Scientist: The target is an ankyrin repeat protein from Cymbomonas tetramitiformis: MLRYAMTFTHARVPYQLLILTASLDRVDILKLTLPAGRPNALTQQRMCGLTAKHNGVKCLSYLRENGYAWDTSTAVGAARFGSHECLDYALTHGCPRDEEAITRTATQAEHLDCLKCALKHGCQLSEQIREQLRMFQVDEDNPCDVYLRTLF

The starting minibinder is: VEEEAREIRRAARRVIRRTIRRIARQIRRSRRRGRPFRLTAEDIEDLQDAAALEQSRDPGIFAFLIALLAA

Backbone model:
């Protein structure tokens, strides 16, 4: 009933529902909320990105196991929101990676676990970060800046 | 049923809080560095998602999730 009604009422994925489902990391709910037909690649990429942003690592794994396309926004979004479990999953499973965007975003968002995760996977530091280190510009309130200082 | 409603509300508040805190940190960082703060396209999207959840007193979406969690 509700799944059928959602199909007729919403021609597109209700992203608020996806965000909440990912935040709860409930794959059983995800299965019921997915569109009846497979959406186009752009929508698939947006769904993976939103799921990763909200650290729905089981939900993200389900989407990937079912062949849902993803792009660089998946890893970057996870880094932006501090969703280090989804970031680790994405980098482990060959998500297209913009390494400088990942390290820059994790650092600017002050998510040390994501920065460490990116470095563990060999992600290149962004030019902005490298310049900050050369200029000895450390924000003591940013745990990422403090951590990077200990490495370089 | 009531427990499920609380769980959904906590998830929504968590998303909203994380978004607001990230933006607030960026504003403070810009001020400490003496630079103007600028919203990126991603920031606007994140704020729009948070605003939709804040305004989502839509009984249909919450009732749907409560029914699914209770099953």

Colleague: Every structure and outcome here is a computed prediction, and nothing is measured.

Scientist: What does P59D do, at the end of the binder's second helix?

Colleague: It ranks better and becomes the running best. The proline has no lasting contact with the target, while the aspartate grazes target R3. Binder D49 also gains a salt bridge to target R46. An acid may suit this basic neighborhood, though so faint a contact explains little.

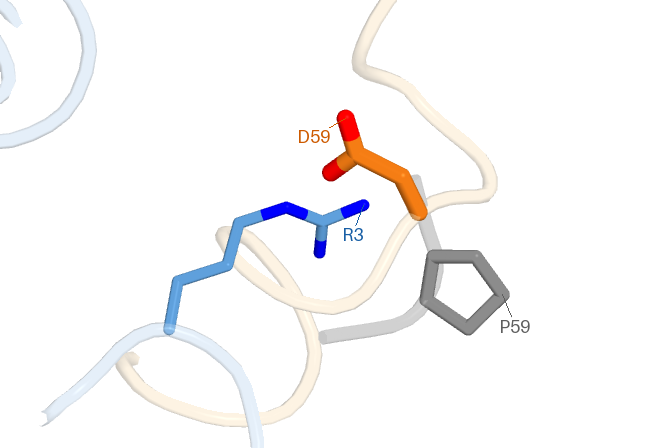
P59D near target R3, with the old side chain gray, the new one orange and target residues blue. The close-ups each come from a single predicted structure, whose polar contacts are dashed; the text goes by what most predictions agree on, which may be fewer bonds.

Scientist: And R32N, in the first helix?

Colleague: The ranking is about the same, so R32 stays. The arginine forms salt bridges with target E110 and D139, and the asparagine lets both go. Those loop contacts appear dispensable.

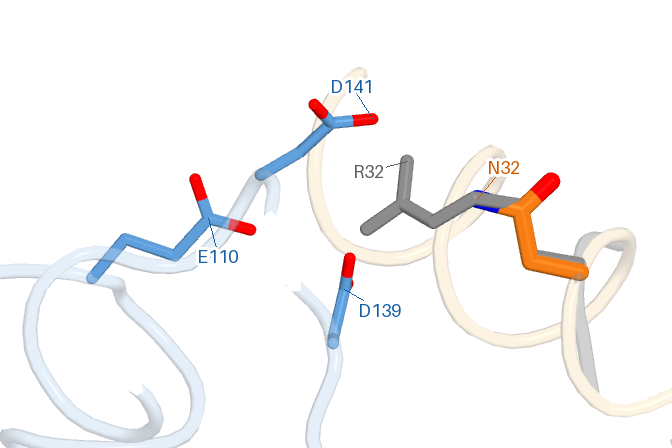
R32N with target E110, D139 and D141.

Scientist: How about I8V in the first helix with E42D in the second?

Colleague: That mutant ranks far better, and both changes carry forward. I8 brushes target L20 and L24, and valine brushes only L20. E42 lies against target R80, and the shorter aspartate adds a salt bridge to it. Better charge placement is a plausible reason, but neither change is tested alone.

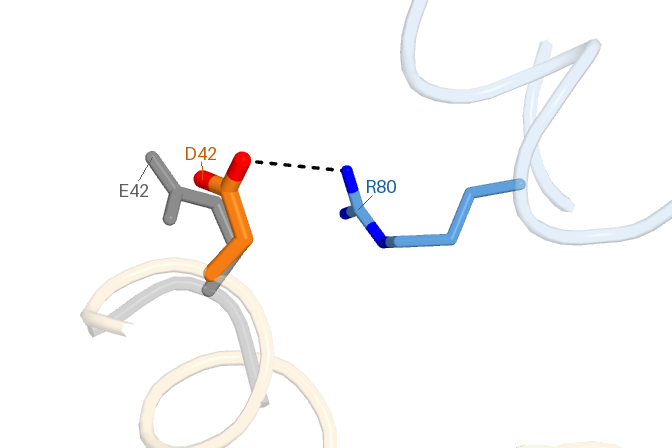
E42D beside target R80.

Scientist: What comes of L68V in the third helix?

Colleague: It ranks worse, and the leucine stays. L68 reaches target L2 and I29, whereas valine meets I29 and L32. The contact remains hydrophobic, so the cost may come from valine's shorter reach or its poorer fit to a helix.

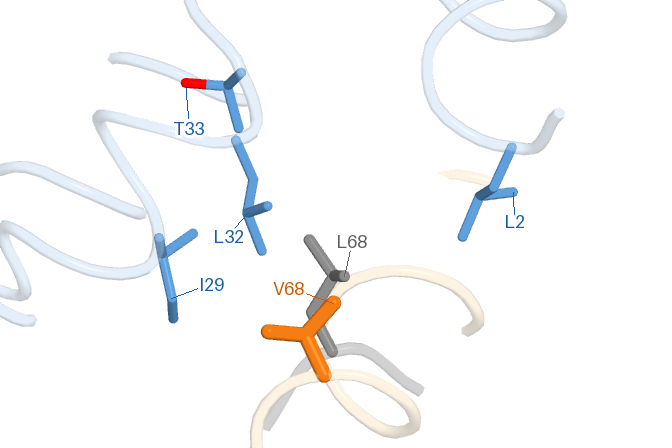
L68V among target L2, I29, L32 and T33.

Scientist: Take R29L, in the first helix.

Colleague: It ranks about level and isn't kept. The arginine hydrogen-bonds to the backbone of target T107, rests on Q108 and pairs with D145. Leucine only skims target D139. Binder R25 gains a salt bridge to target E110 while binder R32 loses one, so nearby arginines may cover for each other.

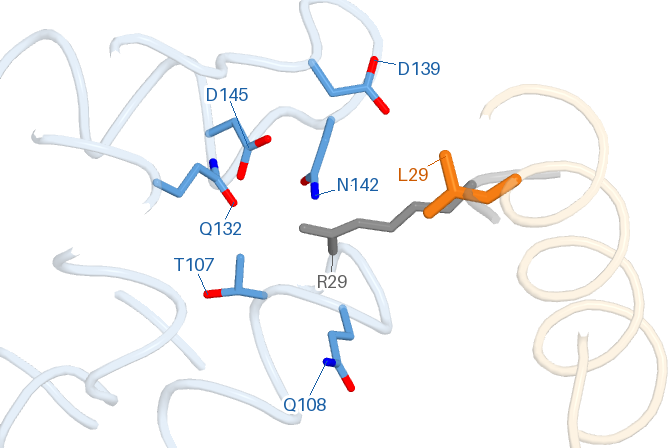
R29L with target T107, Q108, D139 and D145.

Scientist: Suppose D42E comes with F62Y in the third helix.

Colleague: The pair ranks worse and is dropped. Glutamate still touches target R80 but lacks the salt bridge, while tyrosine sits on target L20 as phenylalanine does. This fits the earlier hint in favor of aspartate, though a hydroxyl near a hydrophobic surface could also cost something.

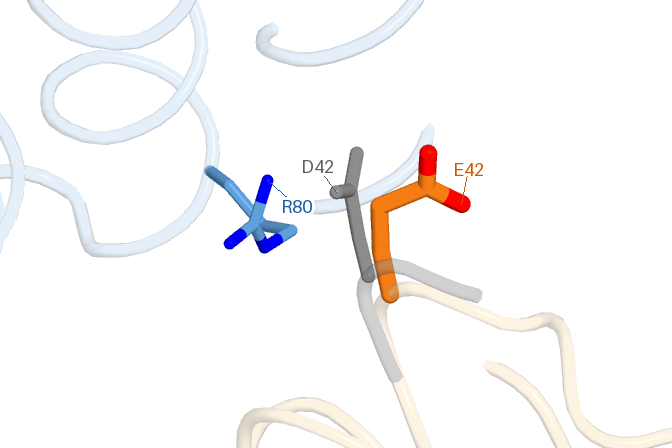
D42E next to target R80.

Scientist: What about L53I in the second helix?

Colleague: This one ranks better, giving a new running best. Leucine contacts target Q16 and L20, and isoleucine adds I19. Branching closer to the backbone seems to fit this stretch of target helix more snugly without adding bulk.

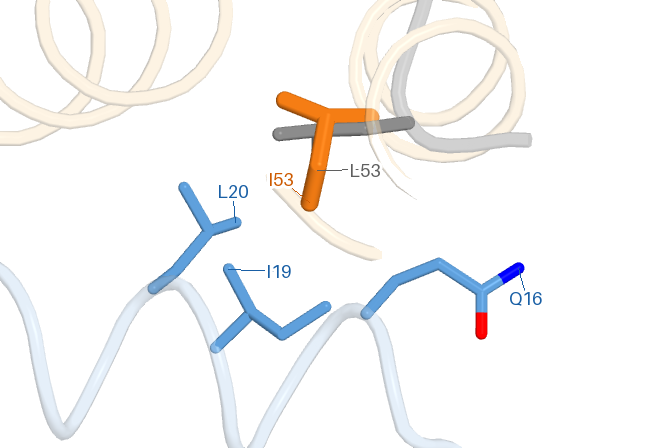
L53I against target Q16, I19 and L20.

Scientist: Now R22Y in the first helix, with A52L and S56A in the second?

Colleague: Together they rank better, and all three join the running best. R22 puts a positive charge beside target R80. Tyrosine removes that likely repulsion, hydrogen-bonds to R80 and also touches target A109. A52 rests on target Q16, while leucine reaches R12 and makes a backbone hydrogen bond to Q16. At 56, serine's glancing contact with Q16 becomes a firmer one with alanine. Any of these could contribute.

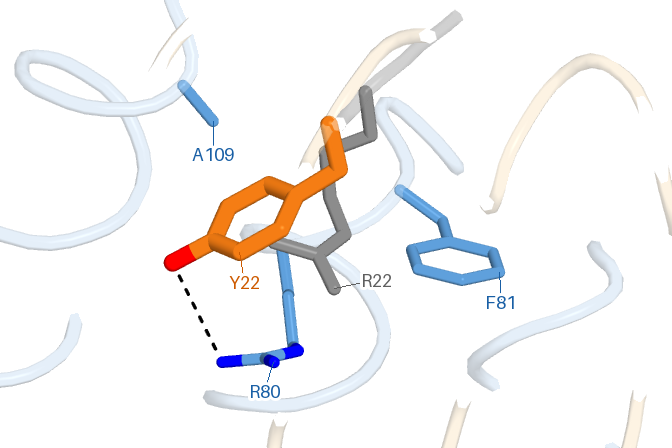
R22Y with target R80, F81 and A109.

Scientist: How does I53Y fare?

Colleague: It ranks far worse, so isoleucine remains. Tyrosine still meets target I19 and L20, and hydrogen-bonds to the backbone of Q16. But binder D49 loses its salt bridge to target R46, and binder D59 loses the bonds it now makes with target R12 and Q16. The ring is probably too large, disturbing contacts along the helix.

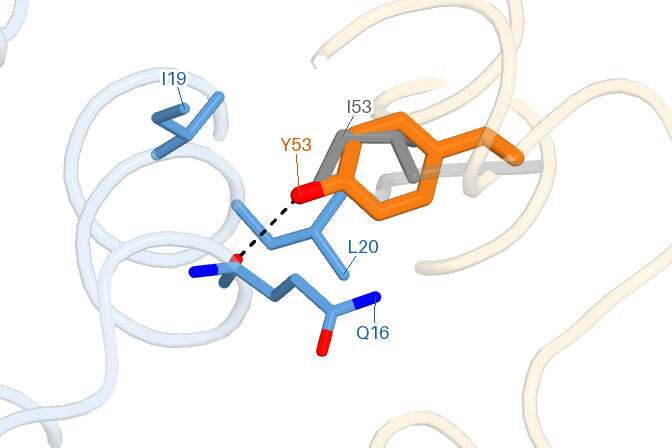
I53Y with target Q16, I19 and L20.

Scientist: And R28Q, in the first helix?

Colleague: The rank hardly moves, and R28 is retained. Glutamine gives up the salt bridge to target E110, but binder R32 picks one up. Again the arginines here look interchangeable.

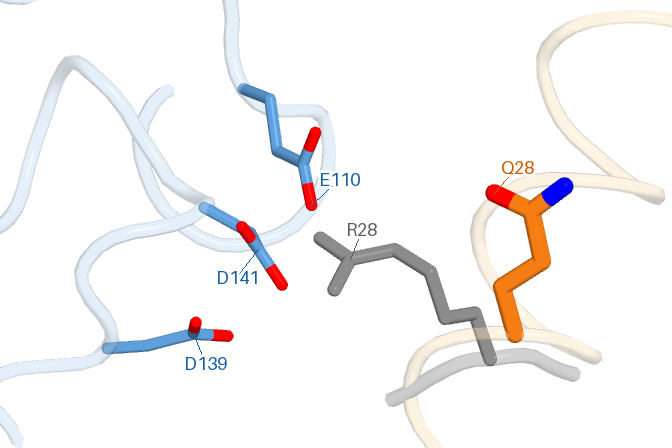
R28Q near target E110, D139 and D141.

Scientist: What happens with D43L and Q55R, both in the second helix?

Colleague: They rank about the same, and neither is adopted. In the running best, D43 forms a salt bridge with target R80, which leucine loses, though binder D42 comes into contact with R80. Q55 grazes target R12 and Q16, and arginine brings a like charge near R12. Both look unfavorable, so the contacts don't readily explain the tie.

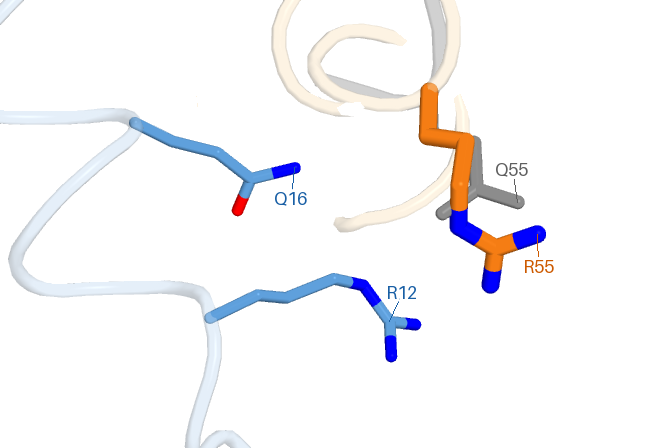
Q55R near target R12 and Q16.

Scientist: What of L69A, near the end of the third helix?

Colleague: It makes no real difference to the rank, and leucine stays. L69 leans on target R26 and I29, while alanine has only a backbone hydrogen bond to R26. A large side chain seems optional here.

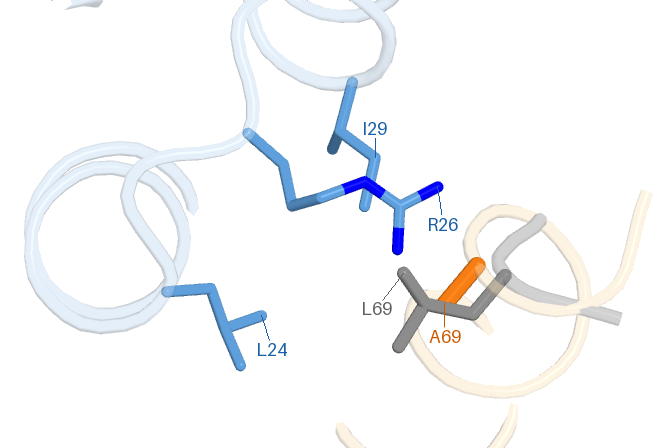
L69A with target L24, R26 and I29.

Scientist: And L65K, a turn earlier in that helix?

Colleague: That ranks far worse and is discarded. Leucine nestles against target L17 and L20, whereas lysine finds no stable partner. Presumably this hydrophobic patch needs covering and cannot accommodate a charge.

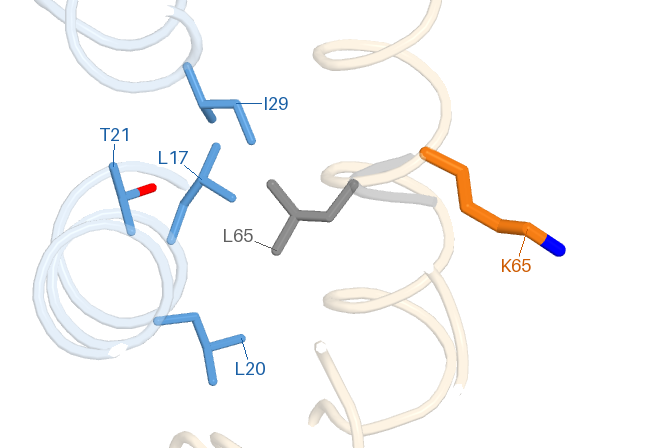
L65K with target L17, L20, T21 and I29.

Scientist: How about L65D, along with R18V in the first helix?

Colleague: This mutant ranks far worse, so neither change is kept. The binder shifts on the target, and aspartate leaves target L17 and L20, merely brushing A5. Valine keeps R18's contact with target F81 but loses its hydrogen bond to S83. The lysine result makes the charge at 65 a likely cause, though R18V may contribute.

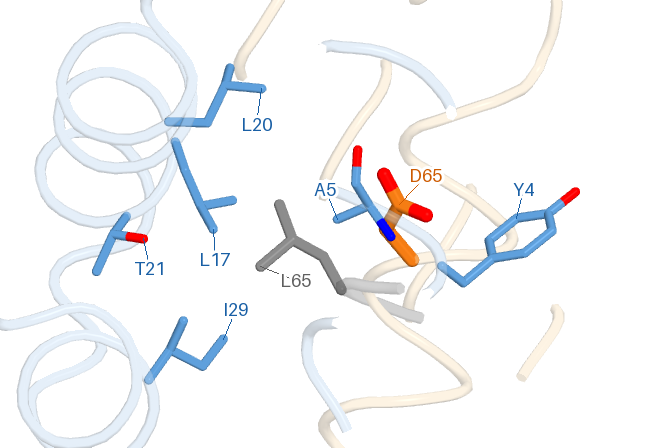
L65D with target A5, L17, L20 and their neighbors.

Scientist: Then what does L65F give?

Colleague: It ranks worse, leaving leucine in place. The ring keeps target L17 and L20 and extends to T21, L24 and I29. Meanwhile, binder D59 loses its salt bridge to target R12, and binder I61 leaves target Q16. The extra bulk may unseat its neighbors, so size seems to matter as well as hydrophobicity.

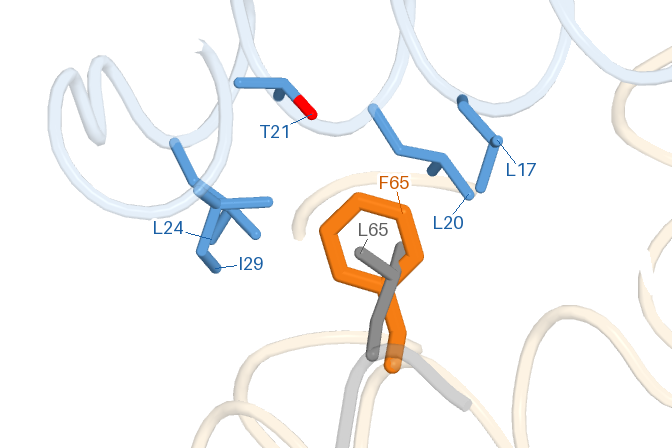
L65F among target L17, L20, T21, L24 and I29.

Scientist: Consider R28L and R29L, plus E45R in the second helix.

Colleague: The combination ranks worse and is set aside. L28 loses the salt bridge to target E110, while L29 keeps the contact with target Q108. E45R turns a salt bridge with target R46 into a meeting of positive charges. Since single changes at 28 and 29 are tolerated, I suspect this reversal, but it isn't isolated.

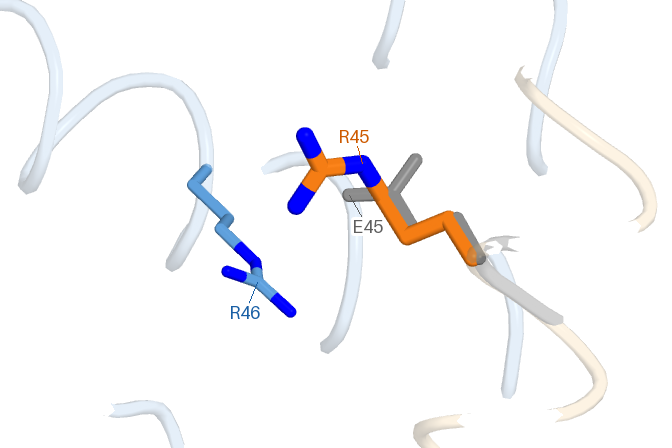
E45R beside target R46.

Scientist: Where does L69F land?

Colleague: It ranks worse, so L69 stays. Phenylalanine touches target R26 and I29, just as leucine does. Binder E7 and A11 lose contacts with target L24 and S23, but that also happens with L69A at no cost. The contacts leave this unexplained, though the ring may be too bulky.

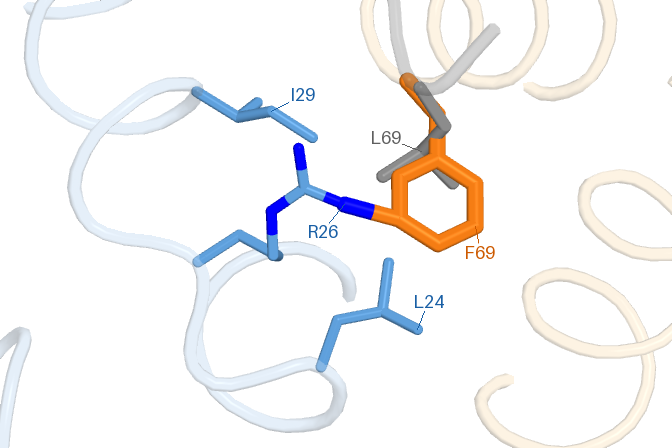
L69F with target L24, R26 and I29.

Scientist: What about R25H in the first helix with D49F in the second?

Colleague: The mutant ranks worse and isn't carried forward. R25 hydrogen-bonds to the backbone of target A109 and pairs with E110, while the shorter histidine only grazes them. D49 touches target I19 and pairs with R46. Phenylalanine spreads over target Y15, I19, R46 and L50 but forfeits that salt bridge, and binder D59 loses its bonds to target R12 and Q16. The wider contact apparently fails to repay the polar losses, though either change could be responsible.

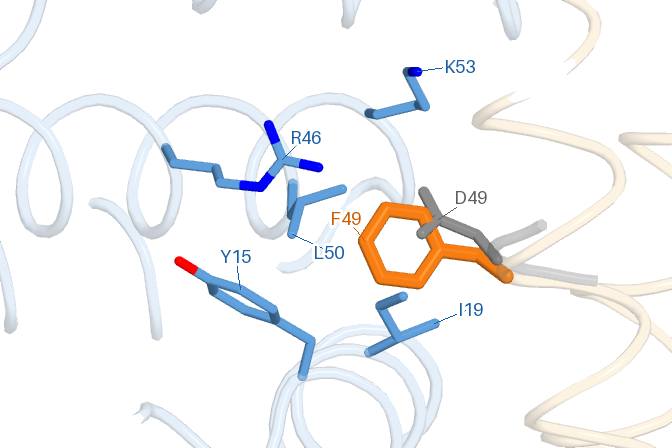
D49F among target Y15, I19, R46, L50 and K53.

Scientist: And V15N with R29S, both in the first helix?

Colleague: They rank far worse, and the running best stands. Asparagine keeps valine's contacts with target I19 and H54 and adds a hydrogen bond to H54, while serine loses R29's contact with target Q108. Binder A11 and R14 each lose a hydrogen bond to target S23. Given the tolerance of R29L, a polar group against I19 is the likelier problem, but that is an inference.

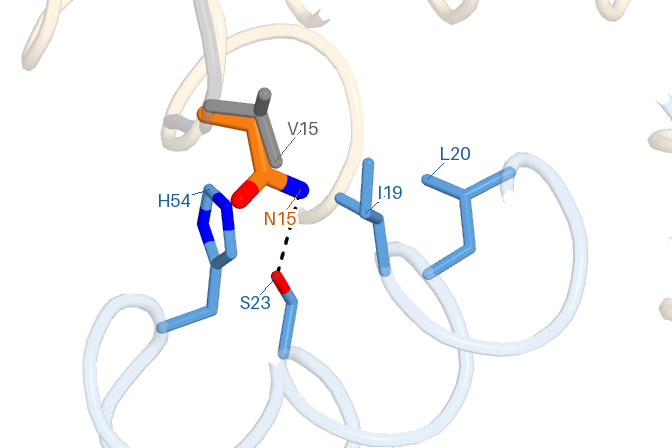
V15N with target I19, L20, S23 and H54.

Scientist: Which design is best overall?

Colleague: The one carrying I8V, R22Y, E42D, A52L, L53I, S56A and P59D. It ranks far better than the start and has a confidently predicted interface. Its sequence is: VEEEAREVRRAARRVIRRTIRYIARQIRRSRRRGRPFRLTADDIEDLQDAALIEQARDDGIFAFLIALLAA

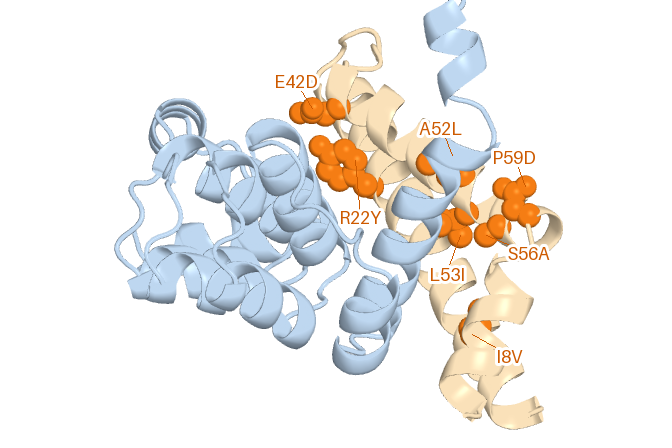
The final complex, with the target pale blue, the binder pale orange and side chains that differ from the start as orange spheres.

Scientist: So what does this target want from a binder?

Colleague: The predictions favor medium-sized aliphatic side chains over the target's L17, I19, L20 and I29. That means isoleucine at binder position 53, leucine at 65 and 68, and probably valine at 15. They disfavor a charge at 65 and aromatic rings at 53, 65 and 69, even when a ring adds contacts.

Around that patch, they favor acids facing the target's basic residues: binder D59 near R12, E45 and D49 at R46, and D46 with D42 or D43 near R80. Binder position 22 seems to suit a neutral hydrogen-bonding side chain such as tyrosine. Binder R14, R18 and R25 supply hydrogen bonds to target S23, S83 and A109 and look worth keeping, although none is changed alone. Binder positions 28, 29 and 32 each tolerate losing their arginine, so predicted binding seems to depend more on a snug hydrophobic fit and the acids bordering it.